Side-chain swaps in a minibinder against a SnoaL-like protein

The target is a SnoaL-like domain-containing protein from Flavobacteriales.

Target sequence: MKKLSFLLAFMFCFFAVKAQKAEQQLDQLMTSWHKAAAKADFNAYFGLLHEKSIYMGTDATERWTKPEFISFAKPYFDRGTAWNFTAVDRHISFSKDGNTAWVDEILDTKNMSLCRGSGVLIKENGKWKIIQYVLSMTVPNNLANDVTKIKTPEEGKVLKDFQSKK

Starting minibinder: SEDEKGFLILASLPKDPAYYEEKEKLFLEIKSRLKDPLKFRKLVRIFAGVYIGLDTEEAVERLLSFVEKNAPEYLPDVKRQVINFFQ

In silico complex, binder last:
Amino acid sequence: MKKLSFLLAFMFCFFAVKAQKAEQQLDQLMTSWHKAAAKADFNAYFGLLHEKSIYMGTDATERWTKPEFISFAKPYFDRGTAWNFTAVDRHISFSKDGNTAWVDEILDTKNMSLCRGSGVLIKENGKWKIIQYVLSMTVPNNLANDVTKIKTPEEGKVLKDFQSKK
Amino acid sequence: SEDEKGFLILASLPKDPAYYEEKEKLFLEIKSRLKDPLKFRKLVRIFAGVYIGLDTEEAVERLLSFVEKNAPEYLPDVKRQVINFFQ
Repeated sequence: MKKLSFLLAFMFCFFAVKAQKAEQQLDQLMTSWHKAAAKADFNAYFGLLHEKSIYMGTDATERWTKPEFISFAKPYFDRGTAWNFTAVDRHISFSKDGNTAWVDEILDTKNMSLCRGSGVLIKENGKWKIIQYVLSMTVPNNLANDVTKIKTPEEGKVLKDFQSKK
Repeated sequence: SEDEKGFLILASLPKDPAYYEEKEKLFLEIKSRLKDPLKFRKLVRIFAGVYIGLDTEEAVERLLSFVEKNAPEYLPDVKRQVINFFQ
């Protein structure tokens, strides 16, 4: 009974170390990805995106495939600065088989105050790539009514565009 | 997709005023076959970025005149994009 208990404890420690290493790897990947935009490093930034990736910006109409996102982003990268986001909080979770991960983060931004980033990563051939990322401006609860009043007229036009897709 | 190929071509046209007519012709060609208003908003944003990326007052003035004539409902969005690029 003591020898079996030691074996079970050893196996739990081994799996915990592997999970911590994978979490650190993805934390570094997400940080490197944001730094690549801040340095306008096109190949580093888009090289971390899966070919089927979807990027959703803060505007409700911004759902970008990878080719669309490259087309939109090119002028920002060409000028030598794109966007500079700094994660001040990040959490990473893994699927049971360890080949899918999801991230949520709070980003300090200069032009949008706090944003929430949320993403999905997929591991293929030993390499992690971002396959989905959503960027959202956050709204303090005590300001929610004011923000709603401000954005509603413009989002009314956007809503009609979504409804007209039928 | 065909729309994505058109967007990439538009975004890759040279940074040169000699290409304004080619950019504008390609915009109108893509617009003529787009049925999805959300894709049209993306086209306008990509198109605007191409002019803003030339980084001249003349390019911005040409962009705003073209949008006012051909996509006036999006002129406020394009003006905001100009401001955001130069912040």

All structures and outcomes here come from a model's prediction of the interface, and none is a laboratory measurement.

1. Glu4Met changes a residue in binder helix 1 that hydrogen-bonds to target Thr65, rests against Pro67 and sits near Glu68. The swap is predicted to be beneficial. Methionine lies against target Thr65 and Pro67, while binder Ile52 now reaches target Tyr76 and binder Asp55 forms a salt bridge with target Arg79. Removing a negative charge beside the target's glutamate probably outweighs the lost hydrogen bond. This variant becomes the working design.

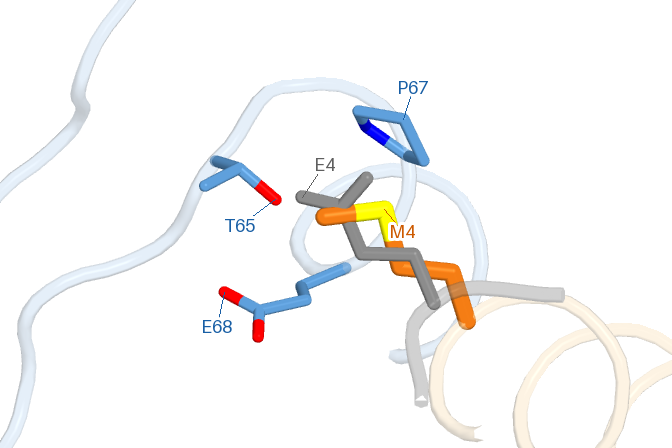
Glu4Met, with the old side chain in gray, the new one in orange, and target Thr65, Pro67 and Glu68 in blue. Each close-up shows one of several predicted models, with close polar atoms joined by dashes; the discussion ignores those that don't recur across predictions.

2. Arg41Tyr, in binder helix 3, replaces an arginine that touches target Thr61 and forms a salt bridge with Asp161. By the model, this variant is much less likely to bind than the working design. Tyrosine still meets both target residues, but offers the aspartate only a neutral hydrogen bond, which suggests that the positive charge matters. Arginine stays.

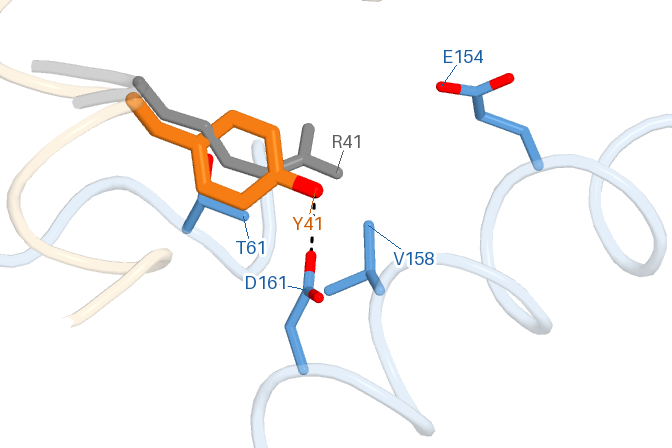
Arg41Tyr beside target Thr61, Glu154, Val158 and Asp161.

3. Leu54Glu alters a helix 3 leucine that has no consistent contact with the target. The swap is expected to hurt badly and is dropped. Glutamate finds no partner either, and binder Leu8 and Ala11 lose their hold on target Ser71. Contacts at the swapped position don't explain the result, though the charge may disturb the binder's own packing.

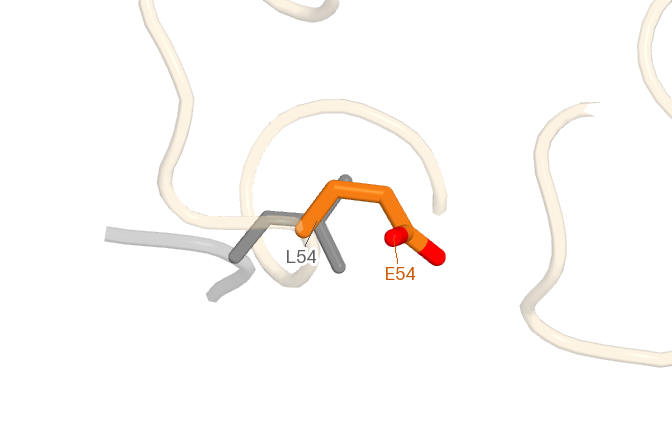
Leu54Glu, with no target residue near enough to draw.

4. Lys15Tyr + Arg41Asn changes a loop lysine that grazes target Asp78 and Arg79, along with the arginine paired with target Asp161. The variant is predicted to bind far more weakly, so neither swap is kept. Tyrosine reaches target Pro75, but the short asparagine only brushes Thr61 and makes no salt bridge. Losing that charge pair would fit variant 2, although either swap could contribute.

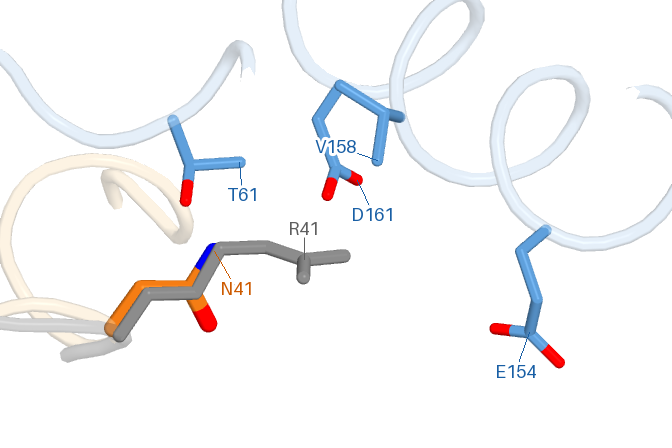
Arg41Asn with target Thr61, Glu154, Val158 and Asp161.

5. Gln81Met, in binder helix 5, replaces a glutamine that hydrogen-bonds to target Tyr76. It is predicted to be strongly deleterious and is set aside. Methionine only skims target Phe72, and the links from binder Ile52 to target Tyr76 and binder Asp55 to target Arg79 disappear. The glutamine's amide may help position this whole edge of the interface.

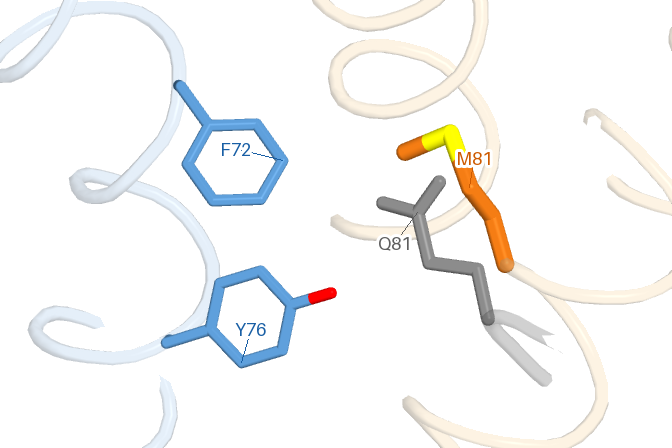
Gln81Met near target Phe72 and Tyr76.

6. Met4Lys + Ile46Thr replaces the methionine lying against target Thr65 and Pro67, and a helix 3 isoleucine nestled against target Trp64, Ser71 and Phe72. The pair is predicted to be severely damaging, and the working design stands. The model cannot place this binder reliably, so there are no new contacts to read. A smaller, polar threonine plausibly suits the aromatic patch poorly, but its effect cannot be separated from the lysine's.

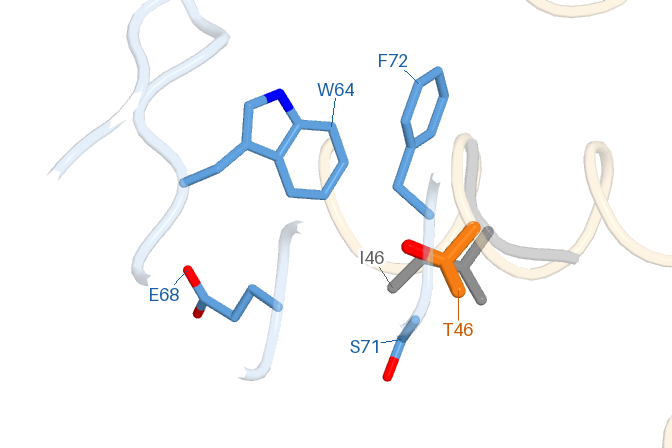
Ile46Thr laid onto the earlier design's pose, with target Trp64, Glu68, Ser71 and Phe72.

7. Ala11Pro + Phe85Glu involves binder helices 1 and 5. The alanine touches target Ser71, while the phenylalanine sits among target Phe72, Tyr76 and Trp83 and has a backbone hydrogen bond to Arg79. Binding becomes far less likely, by the model, and both swaps are discarded. No dependable docking arrangement emerges. Proline can disrupt a helix and a carboxylate is costly to bury among aromatic rings, so either could be responsible.

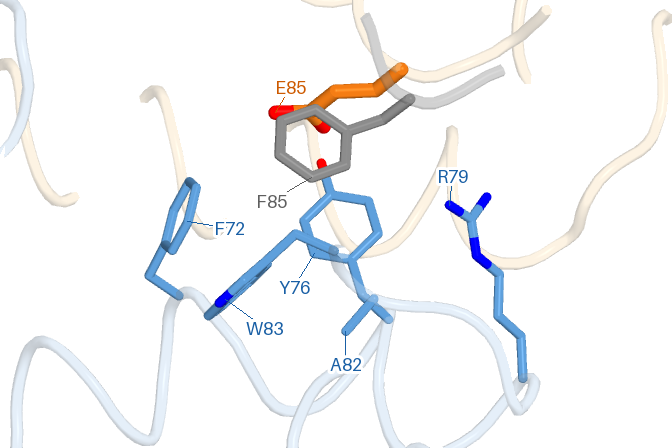
Phe85Glu overlaid on the earlier design's pose, with target Phe72, Tyr76, Arg79 and Trp83.

8. Ala11Trp + Ile52Trp enlarges the alanine beside target Ser71 and the helix 3 isoleucine against target Tyr76. Together they are expected to hurt greatly and are not carried forward. Both tryptophans reach target Pro75, and binder Trp11 also hydrogen-bonds to the backbone of target Ser71. However, binder Leu8 loses its hydrogen bond and binder Asp55 its salt bridge. The large rings may crowd out existing interactions.

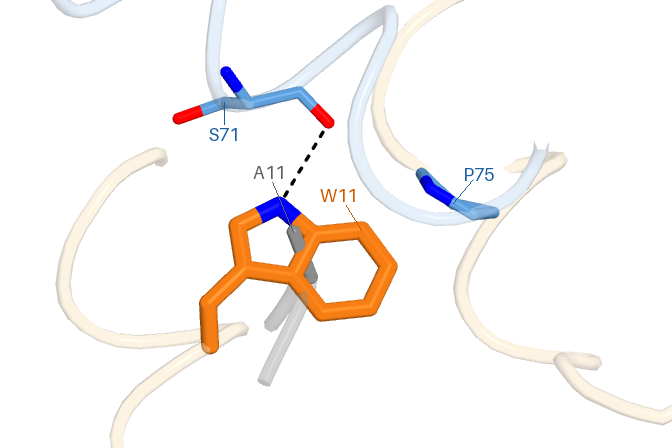
Ala11Trp next to target Ser71 and Pro75.

9. Phe7Tyr + Gln81Glu changes a helix 1 ring resting on target Glu68 and the glutamine bonded to target Tyr76. Much weaker binding is predicted, leaving the working design as it is. Both contacts survive, but binder Glu81 now puts a negative charge near target Glu62. Repulsion is a reasonable suspect, although the tyrosine's added hydroxyl is not tested alone.

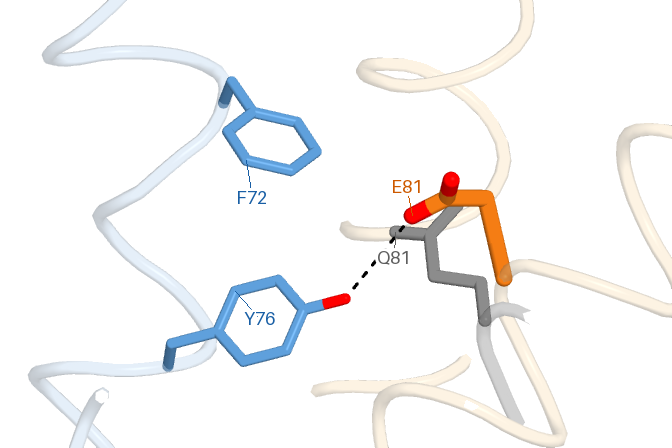
Gln81Glu with target Phe72 and Tyr76.

10. Phe7Leu + Arg45Gln replaces that same ring on target Glu68, plus a helix 3 arginine. The arginine forms a salt bridge with target Asp59, hydrogen-bonds to Thr61 and lies along Glu62, Trp64 and Phe72. The combination is predicted to be highly deleterious and is dropped. Leucine makes no lasting contact, and glutamine retains only target Trp64. Arginine probably suits this spot because its long stem can cover rings while its tip reaches an acid, though losing the phenylalanine may also cost something.

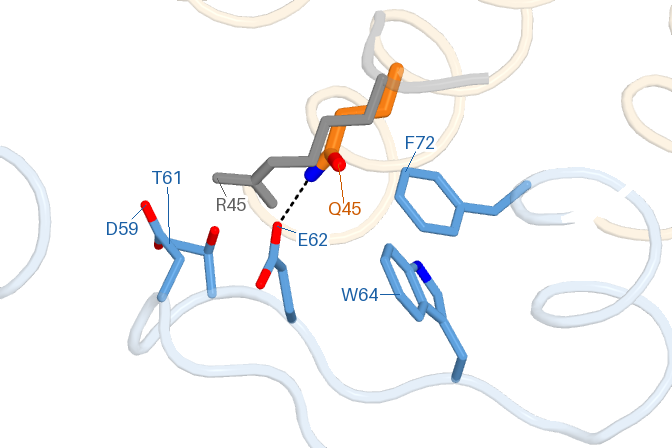
Arg45Gln among target Asp59, Thr61, Glu62, Trp64 and Phe72.

11. Arg45Thr + Phe85Asp swaps the arginine paired with target Asp59 and the phenylalanine set among target Phe72, Tyr76 and Trp83. The model makes this variant much less likely to bind, and it is not kept. Its position on the target is uncertain. Short polar side chains presumably cannot cover the aromatic surface as the originals do, but each swap's share is unknown.

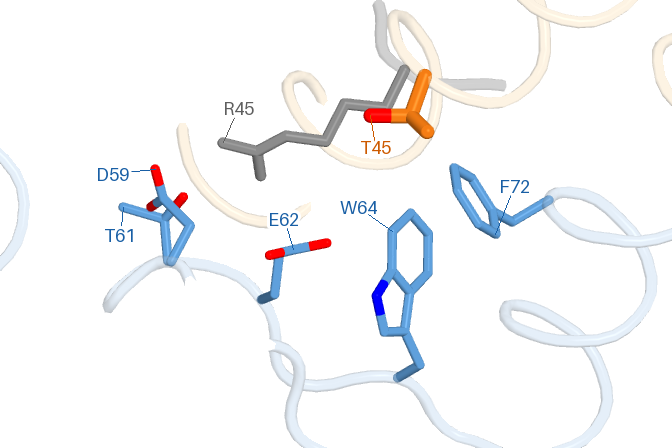
Arg45Thr laid onto the earlier design's pose, with target Asp59, Thr61, Glu62, Trp64 and Phe72.

12. Leu38Tyr + Gln81Phe changes a helix 3 leucine touching target Thr61, Phe162 and Lys165, and the glutamine bonded to target Tyr76. The pair is predicted to be very damaging, so both originals stay. Tyrosine keeps the leucine's partners and adds hydrogen bonds to the backbone of target Thr61 and Arg63. Phenylalanine meets target Phe72 and Tyr76, without the hydrogen bond. That loss echoes variant 5, and binder Ile46 also parts from target Trp64, so the added contacts may come at the expense of more useful ones.

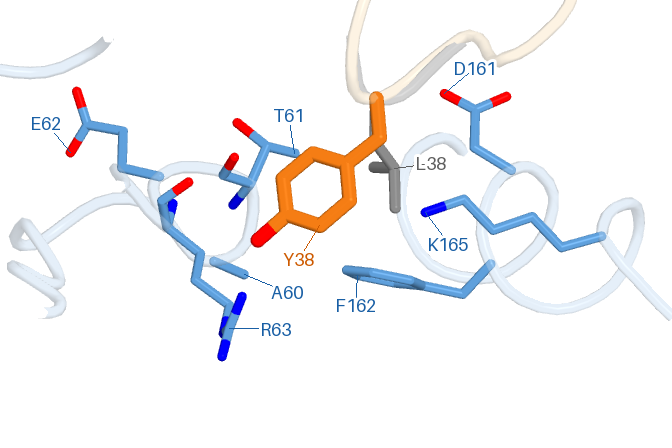
Leu38Tyr with nearby target residues, including Thr61, Arg63, Phe162 and Lys165.

13. Asp55His replaces the binder loop aspartate that forms a salt bridge with target Arg79. This variant is predicted to bind much more weakly and is set aside. Histidine makes only glancing contact with the arginine, the binder shifts on the target, and helix 1 loses contacts. The charge pair likely helps fix the binder's orientation, which a mostly neutral histidine would do poorly.

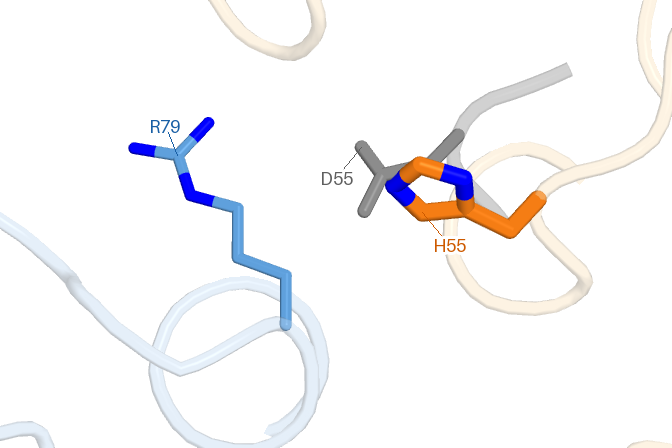
Asp55His beside target Arg79.

14. Ala11Asp + Phe85Leu alters the alanine against target Ser71 and the phenylalanine against target Phe72, Tyr76 and Trp83. These swaps are expected to hurt substantially, and neither is retained. The model settles on no trustworthy placement. A charge in a close-fitting spot and the loss of an aromatic ring are both plausible causes, with no contacts to decide between them.

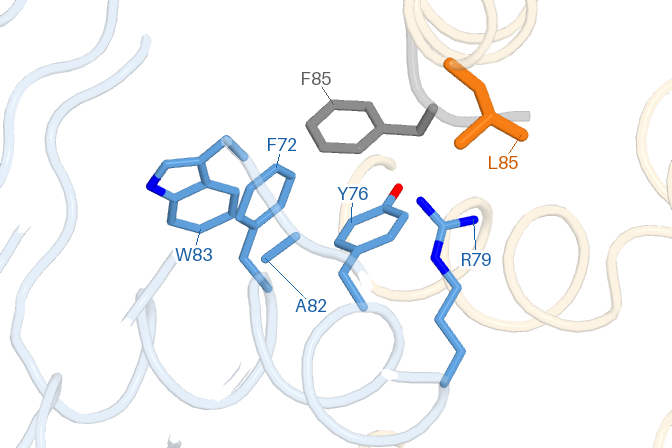
Phe85Leu overlaid on the earlier design's pose, with target Phe72, Tyr76, Arg79 and Trp83.

15. Leu8Phe changes a helix 1 leucine linked to target Ser71 by a backbone hydrogen bond. The swap is predicted to be strongly deleterious, so leucine stays. Phenylalanine has no stable target partner, binder Met4 leaves target Thr65 and Pro67, and binder Ala11 leaves target Ser71. The broader ring may keep helix 1 from seating as before.

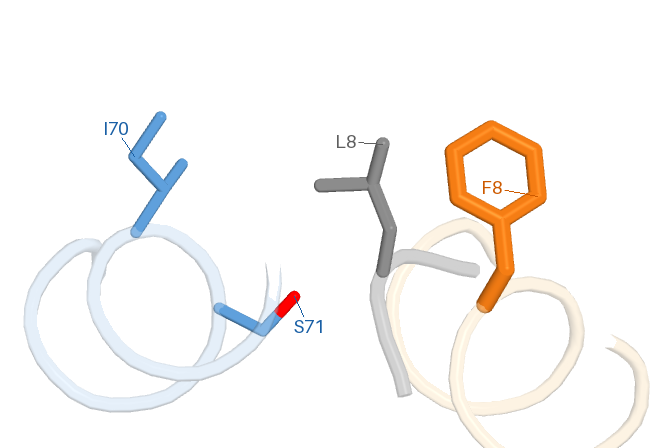
Leu8Phe near target Ile70 and Ser71.

16. Ile52Val + Gly53Ala changes neighbors in binder helix 3. The isoleucine leans on target Tyr76, and the glycine just grazes target Pro75 and Arg79. The variant is predicted to bind more tightly and becomes the working design. Valine keeps target Tyr76, alanine fits against both Pro75 and Tyr76, and binder Ala11 also reaches target Pro75. Alanine's methyl group may fill a small gap and steady the helix, but the valine could contribute too, so the credit belongs to the pair.

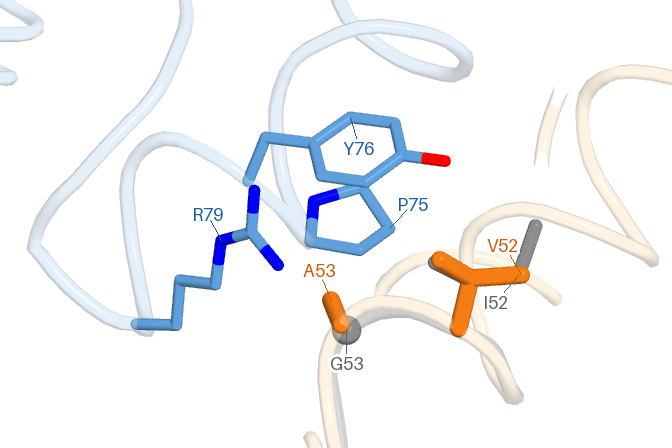
Ile52Val + Gly53Ala with target Pro75, Tyr76 and Arg79.

17. Arg80Lys + Phe85Leu lies in binder helix 5. The arginine lightly brushes target Thr58 and Met112, while the phenylalanine contacts target Tyr76 and Trp83 and has its backbone bond to Arg79. Compared with the updated working design, binding is far less likely by the model, and the pair is dropped. Lysine scarcely reaches target Asp59, and leucine moves to target Met112. Binder Phe86 now meets target Phe72 and Trp83, and binder Asp55 loses its salt bridge. This suggests an unfavorable rearrangement of helix 5, though neither swap is isolated.

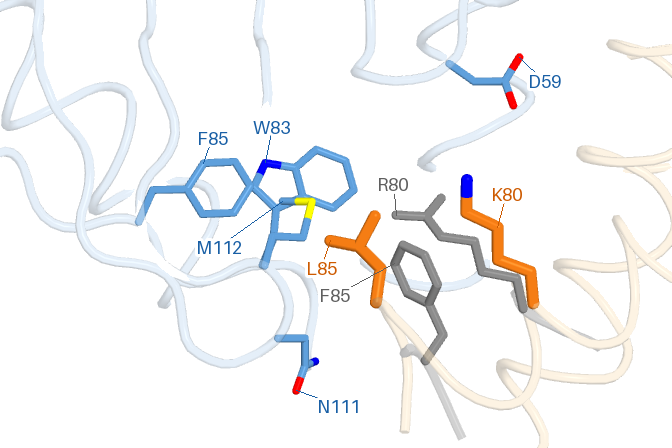
Arg80Lys + Phe85Leu, with the old binder laid onto the new pose beside target Asp59, Trp83, Asn111 and Met112.

18. Leu8Ser + Phe85Ala replaces the leucine bonded to target Ser71 and the ring against target Tyr76 and Trp83. The pair is expected to hurt considerably and is not kept. Serine makes only faint contact with target Ser71, as does alanine with target Arg79. Binder Ala11 and Val52 also lose target Pro75 and Tyr76, respectively. The smaller side chains probably leave too little bulk to support the surrounding fit.

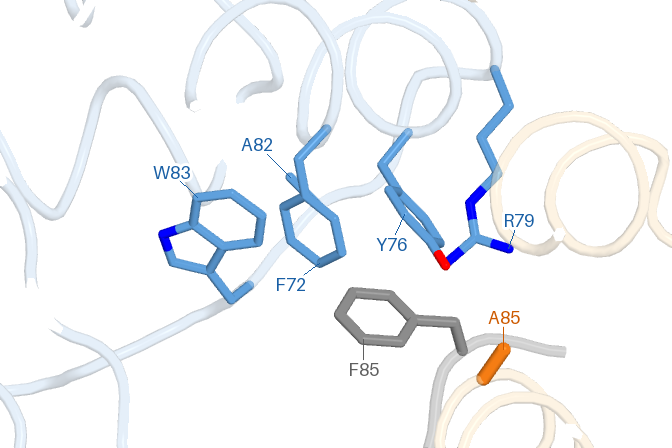
Phe85Ala with target Phe72, Tyr76, Arg79 and Trp83.

The best design overall carries Glu4Met + Ile52Val + Gly53Ala. It is predicted to bind far more tightly than the start, and the model is confident in its interface.

Final sequence: SEDMKGFLILASLPKDPAYYEEKEKLFLEIKSRLKDPLKFRKLVRIFAGVYVALDTEEAVERLLSFVEKNAPEYLPDVKRQVINFFQ

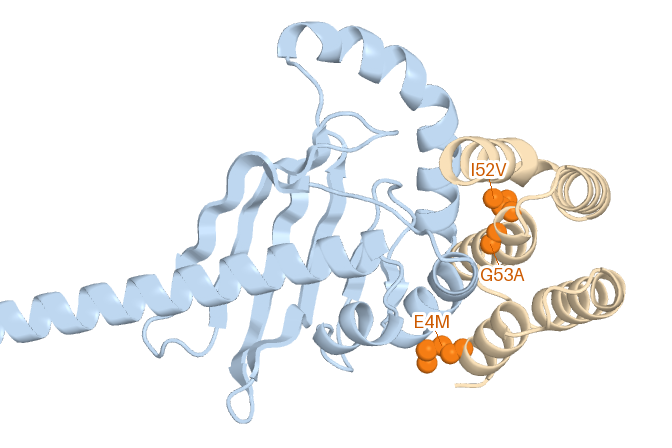
The final complex, with the target in pale blue, the binder in pale orange and the side chains that differ from the start as orange spheres.

The predictions favor a binder that covers this target's aromatic surface and pairs with the charges around it. Binder helix 3 carries much of the interface, with Arg41, Lys42 and Arg45 supplying long, positive side chains to target Asp161, Glu68 and Asp59, respectively. Hydrophobic binder Leu38 meets target Phe162, and binder Ile46 covers target Trp64 and Phe72. Elsewhere, the model prefers an acid at binder position 55 for target Arg79, a neutral amide at binder 81 for target Tyr76, and an aromatic ring at binder 85 for target Tyr76 and Trp83. Single swaps support the choices at 41, 55 and 81, while the others rest on paired swaps or contacts alone.

The favored refinements are modest and nonpolar: methionine at binder position 4, near target Pro67 and Glu68, and valine plus alanine at binder 52 and 53, against target Pro75 and Tyr76. The predictions argue against placing acids near target glutamates, giving up the salt bridges, or adding large rings where smaller residues already fit, even when new contacts appear. They also favor keeping binder Leu8 and Leu54, whose side chains seem to matter despite having little direct contact with the target.